# Tuning an antibody Fv against a YjgA family protein

The starting design is an antibody Fv that sits, mostly through VL, on the helices and C-terminal tail of a ribosome-associated YjgA family protein from Gammaproteobacteria. All structures and binding effects here are computed predictions, with no laboratory measurement behind them.

Target: MNLTKTNLTKVPLDDSLLEAVELAQRLQKEARRRQLQYIGKLLRGIDVEPIREALDKIENKHNQQQAILQKLEILRDELIEQGDTALTDLLNDYPAADRQQLRNLIRMAQKEKAQNKPLKAYREIYQVLKDLILSD

Starting Fv: VH: QVQLVQSGSEVKKPGASVKVSCKASGYTFTDYGISWVRQAPGQGLEWMGWIDADNGETKYGNNLQGRVTVTTDTSTATAYMEVRSLTSDDTAVYYCARLKLKGGGISIDVWGQGTLVTVSS VL: DVVMTQSPLSLPVTLGQPASISCRSSQSVDLLKLLGMSNWFQQRPGQSPRRLIYKLLFLSSGVPDRFSGSGSGTTFTLKISRVEAEDVGIYYCMQTLKTPLTFGQGTKVEIK

The two are predicted to dock like this:
């Protein structure tokens, strides 16, 4: 069970079960295995459907966020490969994007790739797209 | 705290015009746009148009473009919407709403309290 | 114009039970475009609308986490995991991909 503290608070665990799960997250190897077996015994004594529903919601949100981030990487590669054609398409969907900033970064990323240099502009394009598309 | 405060309700006769004000506070007015949305009694939401407070650019809905004018006064952080040649079909609650135009796509986030405009003979 | 079609238009729900509202766009879009166009608003009786969800899945400030958004293809969905009395009202989706901005017809949520 590999949940953040924030996500763990969203799972409806009673105090004793929450404590048992938090202890398991701090344990390693054999102690962790024994603690997980103990948690399994606790779960057999309760209605687990609310817990399963909360975990499914967390996993679905995570999967959708990961799919979005993967699409941003693909978009970055398209911008670098296609240049102004792909940039124009992006501006049709996101007209507030800074055309000059992105054009400059695309040109720098193309130069980095051709010269086998550190990929500074490549990484910066991703961050610009993330801020443009995902920020409120 | 971001807030949009609209002018009070109005009763108009057919053929008249109405101008609704929307006073913004709690943010930099020129960083955003203002969108106008109306809701006839018992009906859904209808987008009327928007203005970018930074550059004055406007867009209008297809059915209202000839009768609706939106403006801003940046010195008072106030947006205005005017509907001319009113008919009874224009009876509605008129909302202003803050419109994000920069970065992360276009969105409406904060709404005014609404202004009821009643058009009756 | 992009037409937004909500389903259902009327949703009576028992307190504590889940509710689900869908919104379908007349234009087919990829996930990044759906993200940038999808918004959900709640209008409680006698009040102005307030934004619940933006960019498909993100909650506005002060919105309880019993609300969630998701979507794929032409459809995006608002879910309430356990309906409370304060959730009564009309829910609207809105697209912002193209002008004119367009709303769904609204879904009236009420306690039965």
């Amino acid at each position: 069970m590999n949940l953040t503290k924030t996500n763990l608070t969203k799972v409806p665990l009673d105090d004793s079960l929450l404590e048992a799960v938090e202890l398991a997250q701090r344990l390693q190897k054999e102690a962790r295995r024994r603690q997980l077996q103990y948690i399994g015994k606790l779960l057999r004594g309760i209605d687990v459907e609310p817990i399963r529903e909360a975990l499914d919601k967390i996993e679905n949100k995570h999967n959708q966020q990961q799919a979005i981030l993967q699409k941003l990487e693909i978009l970055r590669d398209e911008l670098i490969e296609q240049g102004d054609t792909a940039l124009t398409d992006l501006l049709n969907d996101y007209p507030a994007a800074d055309r000059q900033q992105l054009r400059n970064l695309i040109r720098m990323a193309q130069k980095e790739k051709a010269q086998n240099k550190p990929l500074k502009a490549y990484r910066e394009i991703y961050q610009v797209l993330k801020d443009l598309i995902l920020s409120d | 705290q971001v807030q949009l405060v609209q002018s009070g309700s109005e009763v108009k006769k057919p053929g008249a015009s109405v101008k609704v004000s929307c006073k913004a506070s709690g943010y930099t007015f020129t960083d955003y746009g203002i969108s106008w949305v109306r809701q006839a009694p018992g009906q859904g939401l209808e987008w009327m148009g928007w203005i970018d407070a930074d550059n004055g650019e406007t867009k209008y809905g297809n059915n209202l473009q000839g009768r609706v004018t939106v403006t801003t006064d940046t010195s008072t952080a106030t947006a205005y919407m005017e509907v001319r040649s009113l008919t009874s079909d224009d009876t509605a609650v008129y909302y202003c709403a803050r419109l994000k135009l920069k970065g992360g796509g276009i969105s409406i986030d904060v709404w005014g309290q609404g202004t009821l405009v009643t058009v009756s003979s | 114009d992009v037409v937004m079609t909500q389903s259902p238009l009327s949703l009576p729900v028992t307190l504590g039970q889940p509710a689900s509202i869908s919104c379908r766009s007349s234009q087919s879009v990829d996930l990044l475009k759906l993200l940038g166009m999808s918004n959900w608003f709640q209008q409680r009786p006698g009040q102005s609308p307030r934004r619940l969800i933006y960019k498909l899945l993100f909650l506005s400030s002060g919105v309880p986490d019993r609300f969630s958004g998701s979507g794929s293809g032409t459809t995006f969905t608002l879910k309430i995991s356990r309906v409370e009395a304060e959730d009564v009202g009309i829910y609207y989706c809105m697209q912002t991909l193209k002008t004119p901005l367009t709303f769904g017809q609204g879904t009236k949520v009420e306690i039965k």

Numbering runs sequentially along each chain, not by an antibody scheme. Binder residues carry a VH or VL label, and unlabelled residues belong to the target.

In CDR-L1, VL Leu31, VL Leu32 and VL Leu35 cover a largely hydrophobic patch made of Ala67, Ile68, Lys71, Leu72, Leu75 and Leu134. In CDR-L2, VL Leu56 and VL Leu57 lie against Gln64. VL Lys33 and VL Leu97 meet Asp93, while VL Arg51, VL Tyr54, VL Lys55 and VH Lys100 gather around the tail, which ends at Asp136.

Each variant is compared with its parent, meaning the best design so far.

## The target's tail and the neighbouring helix

Variant 1, VL F58K in CDR-L2, is predicted to be helpful. The phenylalanine only grazes Gln65, whereas the lysine lies along Asp136, forms a salt bridge with it and donates a hydrogen bond to the Leu134 backbone. In exchange, VL Arg51 loses its own bridge to Asp136, and VL Lys55 stops resting on Ser135. A flexible cation probably suits this acidic tail and its backbone carbonyls better than an underused ring does. This variant becomes the parent.

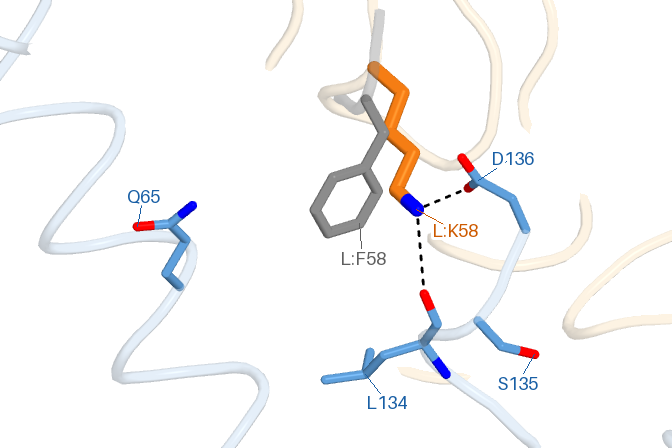
VL F58K is shown with the old side chain in gray, the new one in orange, and target Gln65, Leu134, Ser135 and Asp136 in blue. These views use one predicted model apiece and draw its polar contacts as dashes; some don't hold up in repeat predictions, and the text doesn't count them.

Variant 2 combines VH G104E, VL L31F and VL L56I, and is predicted to be severely harmful. In the parent, VH Gly104 of CDR-H3 lies just within reach of Tyr94, Leu132, Ile133 and Ser135. VL Leu31 rests on Ala67, Ile68 and Lys71, and VL Leu56 brushes Gln64. The variant cannot be placed reliably, so its contacts are unknown. A glutamate near the acidic tail, a bulky ring against the helix or the altered branching of isoleucine could each contribute. None is kept.

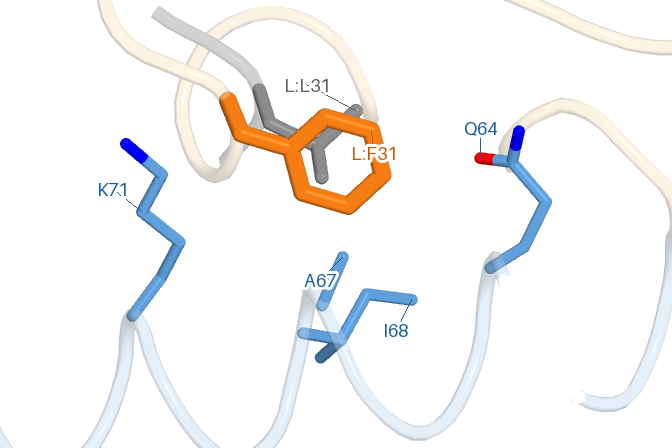
VL L31F is shown beside target Gln64, Ala67, Ile68 and Lys71.

Variant 3, the framework mutation VL Y54L, is predicted to be harmful. Tyrosine in the current parent and leucine in the variant both make only marginal contact with Asp136, so the direct contacts explain little. Nearby, VL Lys58 loses its salt bridge to Asp136, VH Lys100 trades a hydrogen bond to that residue's backbone for a salt bridge, and VL Lys55 settles against it. The tyrosine may help arrange the lysines around the tail, and it stays.

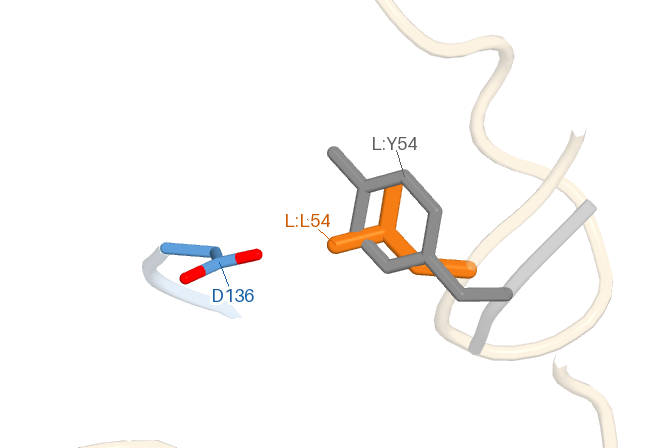
VL Y54L is shown next to target Asp136.

## CDR-H3 and the surface around Asp131 and Asp93

For variant 4, VH G103I in CDR-H3, the prediction is a harmless change with no real gain. Glycine hardly reaches Leu132, while isoleucine lies against both Asp131 and Leu132. The added contact may be offset by restricting a flexible loop or by covering a carboxylate with hydrocarbon. The parent is unchanged.

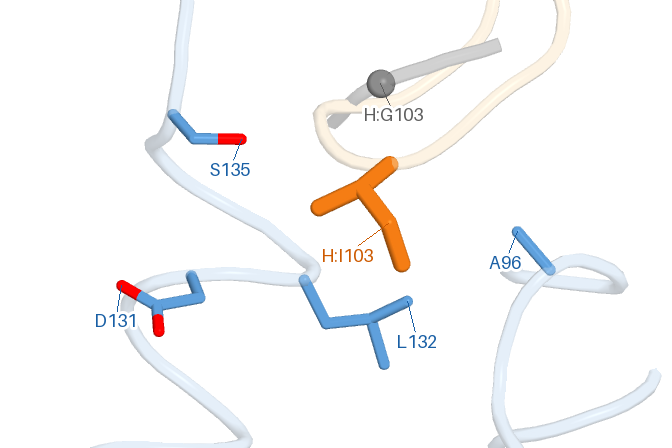
VH G103I is shown with target Ala96, Asp131, Leu132 and Ser135.

Variant 5 puts VH G103N at the same site and is also predicted to be harmless. Asparagine turns the glycine's glancing contact with Leu132 into proper packing, but gains no hydrogen bond. Since hydrophobic and neutral polar side chains fare alike, filling this space does not seem to be enough. The mutation is not carried forward.

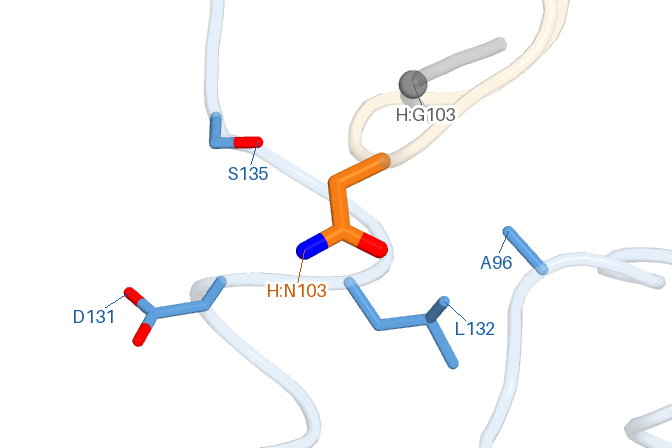
VH G103N is shown near target Ala96, Asp131, Leu132 and Ser135.

Variant 6 carries VL L32Y, VL K55R and VL L97K, a set predicted to be severely harmful. In the parent, VL Leu32 nestles among Lys71, Leu72, Leu75 and Ile133, VL Lys55 hydrogen-bonds to the backbones of Ile133 and Ser135, and VL Leu97 of CDR-L3 skims Asp93. No dependable arrangement emerges for the variant. Tyrosine may be too large for the leucine's site, and arginine keeps lysine's charge but changes its hydrogen-bonding geometry. The effects cannot be separated, and all three mutations are dropped.

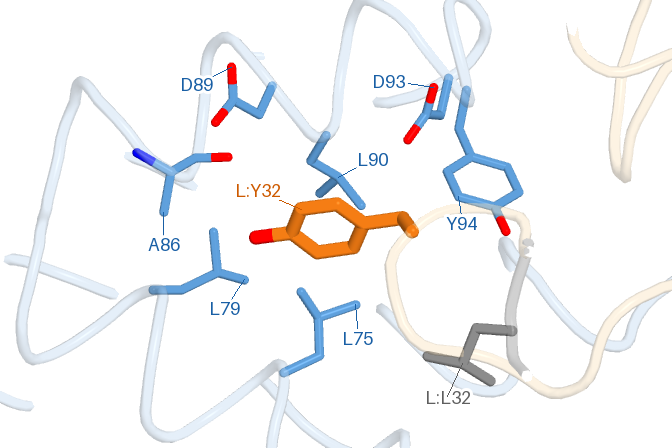
VL L32Y, with the variant overlaid on the parent's pose, is shown among target residues including Leu75, Leu90, Asp93 and Tyr94.

Variant 7 pairs VH G103K with VL K98R and is predicted to be helpful. Where glycine merely approaches Leu132, VH Lys103 forms a salt bridge with Asp131. In CDR-L3, VL Lys98 has no consistent partner, but the arginine replacing it bridges to Asp93, plausibly because its guanidinium reaches farther and pairs well with a carboxylate. Positive charge is something neither isoleucine nor asparagine offers at VH 103, although the gain cannot be assigned to either mutation alone. Both pass into the new parent.

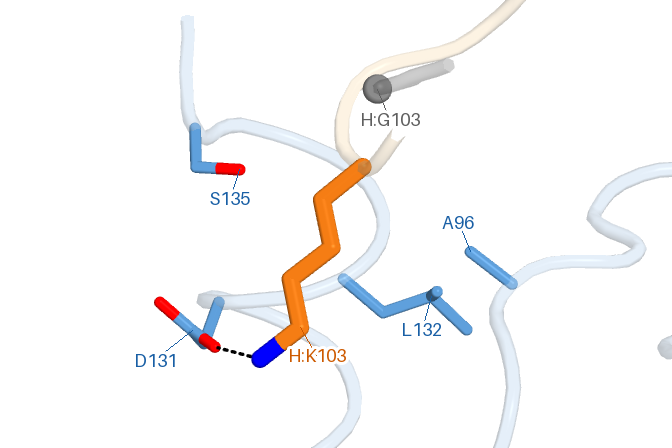
VH G103K is shown alongside target Ala96, Asp131, Leu132 and Ser135.

## CDR-L1 and CDR-L2 along the helical face

Variant 8, VL L32G with VL K55T, is predicted to be severely harmful. The parent's VL Leu32 sits against Lys71, Leu72 and Leu75, with its backbone hydrogen-bonded to Tyr94. VL Lys55 engages the backbone from Ile133 to Ser135 and pairs with Asp136. The variant's position on the target is uncertain, but glycine removes the hydrophobic side chain, and threonine lacks lysine's reach and charge. Either loss could account for the result, and the parent stands.

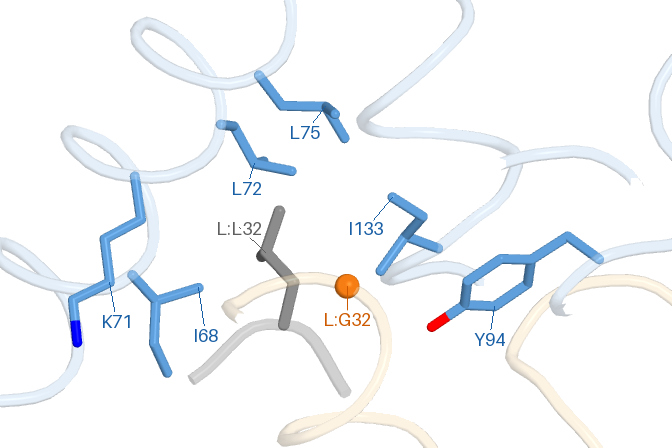
VL L32G is shown with target Ile68, Lys71, Leu72, Leu75, Tyr94 and Ile133.

In variant 9, VH K102E, VL L32Y and VL L56I together are predicted to be severely harmful. Beforehand, VH Lys102 of CDR-H3 only brushes Ala96, VL Leu32 occupies its patch by Leu72 and Leu75, and VL Leu56 leans on Gln64. Afterwards there is no trustworthy complex to inspect. Both VL mutations appear in earlier harmful sets, which makes them suspects, though reversing a charge in a loop near Asp131 could also matter. The set is discarded.

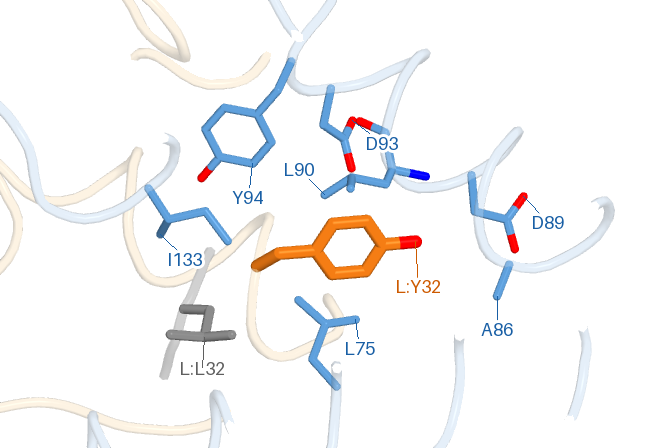
VL L32Y is shown amid target residues including Leu75, Asp93, Tyr94 and Ile133.

Variant 10 changes only CDR-L2, with VL L57F, and is predicted to be harmless but no better. Leucine contacts Lys61, Gln64 and Gln65, while phenylalanine contacts Gln65 and Ile68, farther along the helix. This looks like an even trade of one surface for another, and the parent keeps its leucine.

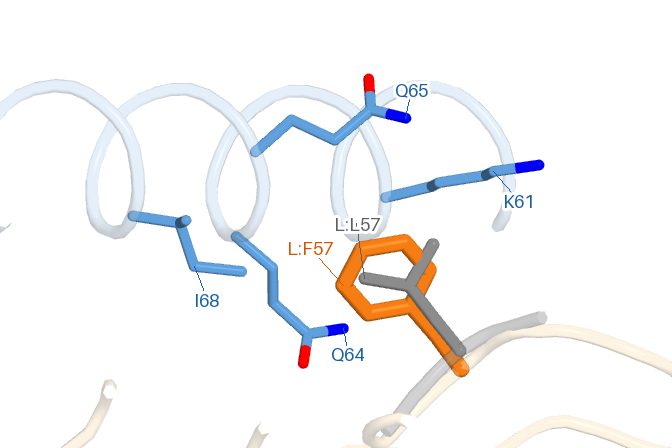
VL L57F is shown against target Lys61, Gln64, Gln65 and Ile68.

## Around Tyr94, Gln64 and the tail

Variant 11 joins VL G36F to VL R98W and is predicted to be harmful. In CDR-L1, the backbone hydrogen bond from VL Gly36 to Tyr94 gives way to phenylalanine packing, and VL Leu32 also loses its backbone bond to Tyr94. The tryptophan gives up the Asp93 salt bridge and finds no stable partner. VL Leu35 does gain contact with Leu134, but the extra packing apparently fails to repay the lost polar interactions. Neither mutation is retained.

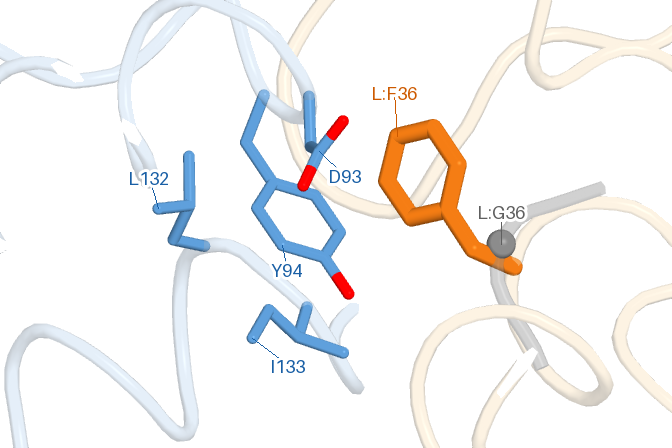
VL G36F is shown near target Asp93, Tyr94, Leu132 and Ile133.

Variant 12, made of VH G105I, VL L35F and VL R98S, is predicted to be harmless overall. VH 105 in CDR-H3 remains peripheral, grazing Leu132 and Ser135 instead of Tyr94. VL Phe35 keeps the leucine's Ile68 contact and adds Leu134, and VL Ser70 comes to rest on Gln64. Meanwhile, the salt bridges from VL 98 to Asp93 and VH Lys103 to Asp131 disappear, as do the backbone hydrogen bonds from VH Gly104 to Leu132 and VL Leu32 to Tyr94. New packing may balance these losses, which suggests that those bridges are not indispensable. The parent stays.

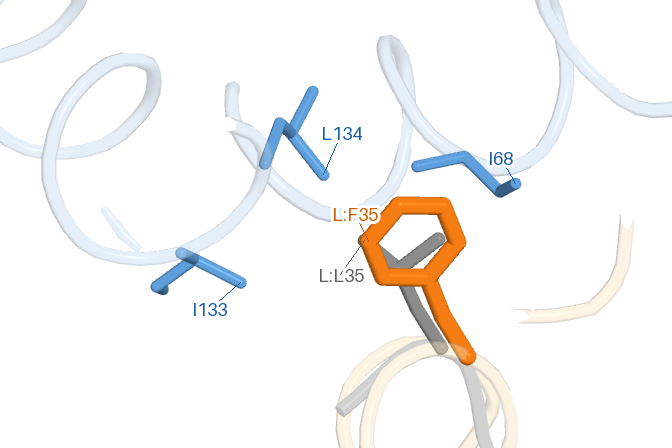
VL L35F is shown beside target Ile68, Ile133 and Leu134.

Variant 13 brings together VH K100N and VL L56R, a pair predicted to be severely harmful. In this parent, VH Lys100 of CDR-H3 lightly touches Ser135 and Asp136, and VL Leu56 lies on Gln64. The variant has no well-defined placement, and these modest contacts do not explain so large a drop. Less positive charge near the tail and a long arginine crowding the helix are both possible causes. Neither mutation goes forward.

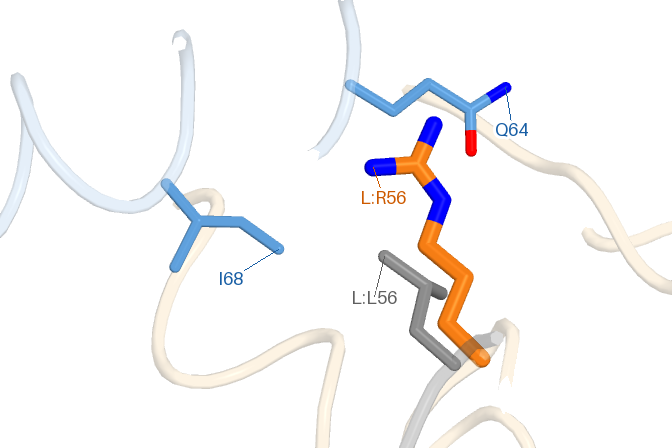
VL L56R is shown with target Gln64 and Ile68.

Variant 14 combines VL K33Q, VL G36Q and VL L57F, and is predicted to be helpful. In the parent's CDR-L1, VL Lys33 rests on Asp93 without a salt bridge. Glutamine keeps that contact and adds a hydrogen bond. VL Gln36 replaces glycine's backbone bond to Tyr94 with packing on that residue and a hydrogen bond to the Asp93 backbone. VL Phe57 reaches Ile68 while retaining Lys61, Gln64 and Gln65.

Elsewhere, VL Asp30 takes over from VL Leu31 against Lys71, and VL Lys55 and VL Lys58 lose packing on Leu134 and Asp136, respectively. Because VL L57F alone is neutral in the same parent, the glutamines probably contribute, perhaps jointly with the ring. Their amides can both donate and accept hydrogen bonds, which suits this polar surface. The variant becomes the parent.

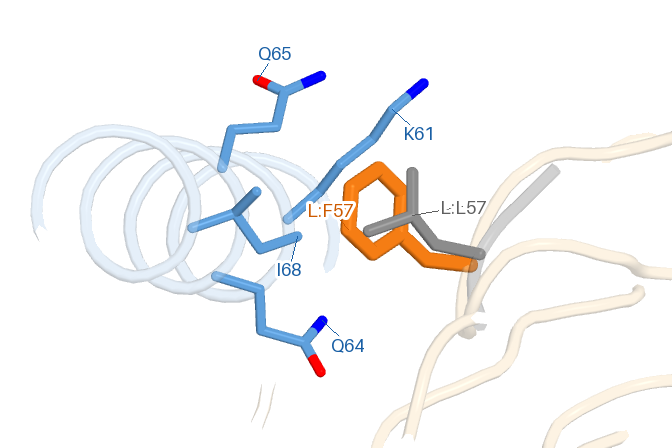
VL L57F is shown alongside target Lys61, Gln64, Gln65 and Ile68.

Variant 15, VH K100H with VL L32E, is predicted to be severely harmful. The parent's VH Lys100 hydrogen-bonds to the backbones of Ser135 and Asp136, while VL Leu32 contacts Lys71, Leu72, Leu75 and Ile133. The variant yields no reliable binding geometry. Burying a carboxylate among those aliphatic groups is likely to be costly, and the shorter, mostly neutral histidine may not hold the tail. Both mutations are rejected.

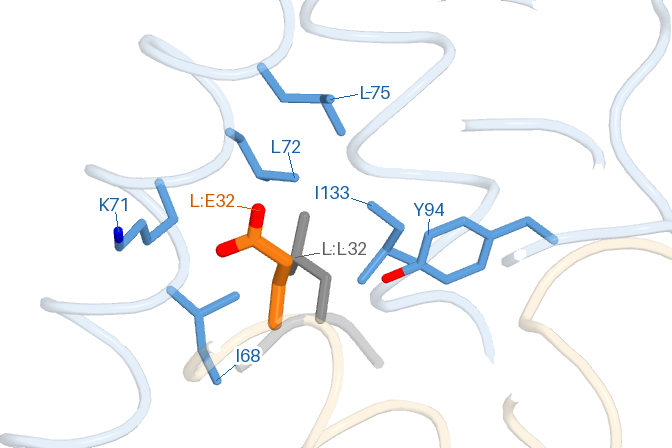
VL L32E is shown among target Ile68, Lys71, Leu72, Leu75, Tyr94 and Ile133.

## The whole interface

The best design is variant 14, which carries VH G103K and the VL mutations K33Q, G36Q, L57F, F58K and K98R. It is predicted to be far better than the start, with moderate confidence in the modelled interface.

Final Fv: VH: QVQLVQSGSEVKKPGASVKVSCKASGYTFTDYGISWVRQAPGQGLEWMGWIDADNGETKYGNNLQGRVTVTTDTSTATAYMEVRSLTSDDTAVYYCARLKLKKGGISIDVWGQGTLVTVSS VL: DVVMTQSPLSLPVTLGQPASISCRSSQSVDLLQLLQMSNWFQQRPGQSPRRLIYKLFKLSSGVPDRFSGSGSGTTFTLKISRVEAEDVGIYYCMQTLRTPLTFGQGTKVEIK

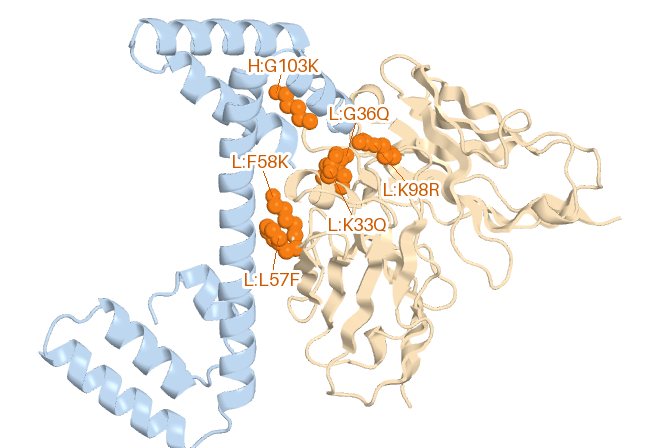
The final complex is shown with the target in pale blue, the Fv in pale orange and the side chains that differ from the start as orange spheres.

The predictions favor hydrophobic side chains along the helix from Lys61 to Leu75: leucines at VL 31, 32 and 56, and leucine or phenylalanine at VL 35 and 57. At the acidic C-terminal end they favor long cations, with lysines at VL 55, VL 58 and VH 100 around the tail and at VH 103 opposite Asp131. Near Asp93 and Tyr94, the preferred combination is glutamine at VL 33 and 36 with arginine at VL 98.

They argue against swapping VL Tyr54 for leucine, and show no gain from bulk that comes at the expense of polar contacts. Every variant that alters VL Leu32, VL Lys55, VL Leu56 or VH Lys100 is predicted to be severely harmful. None of these is changed alone, so their individual importance is an inference, but the cautious choice is to keep all four.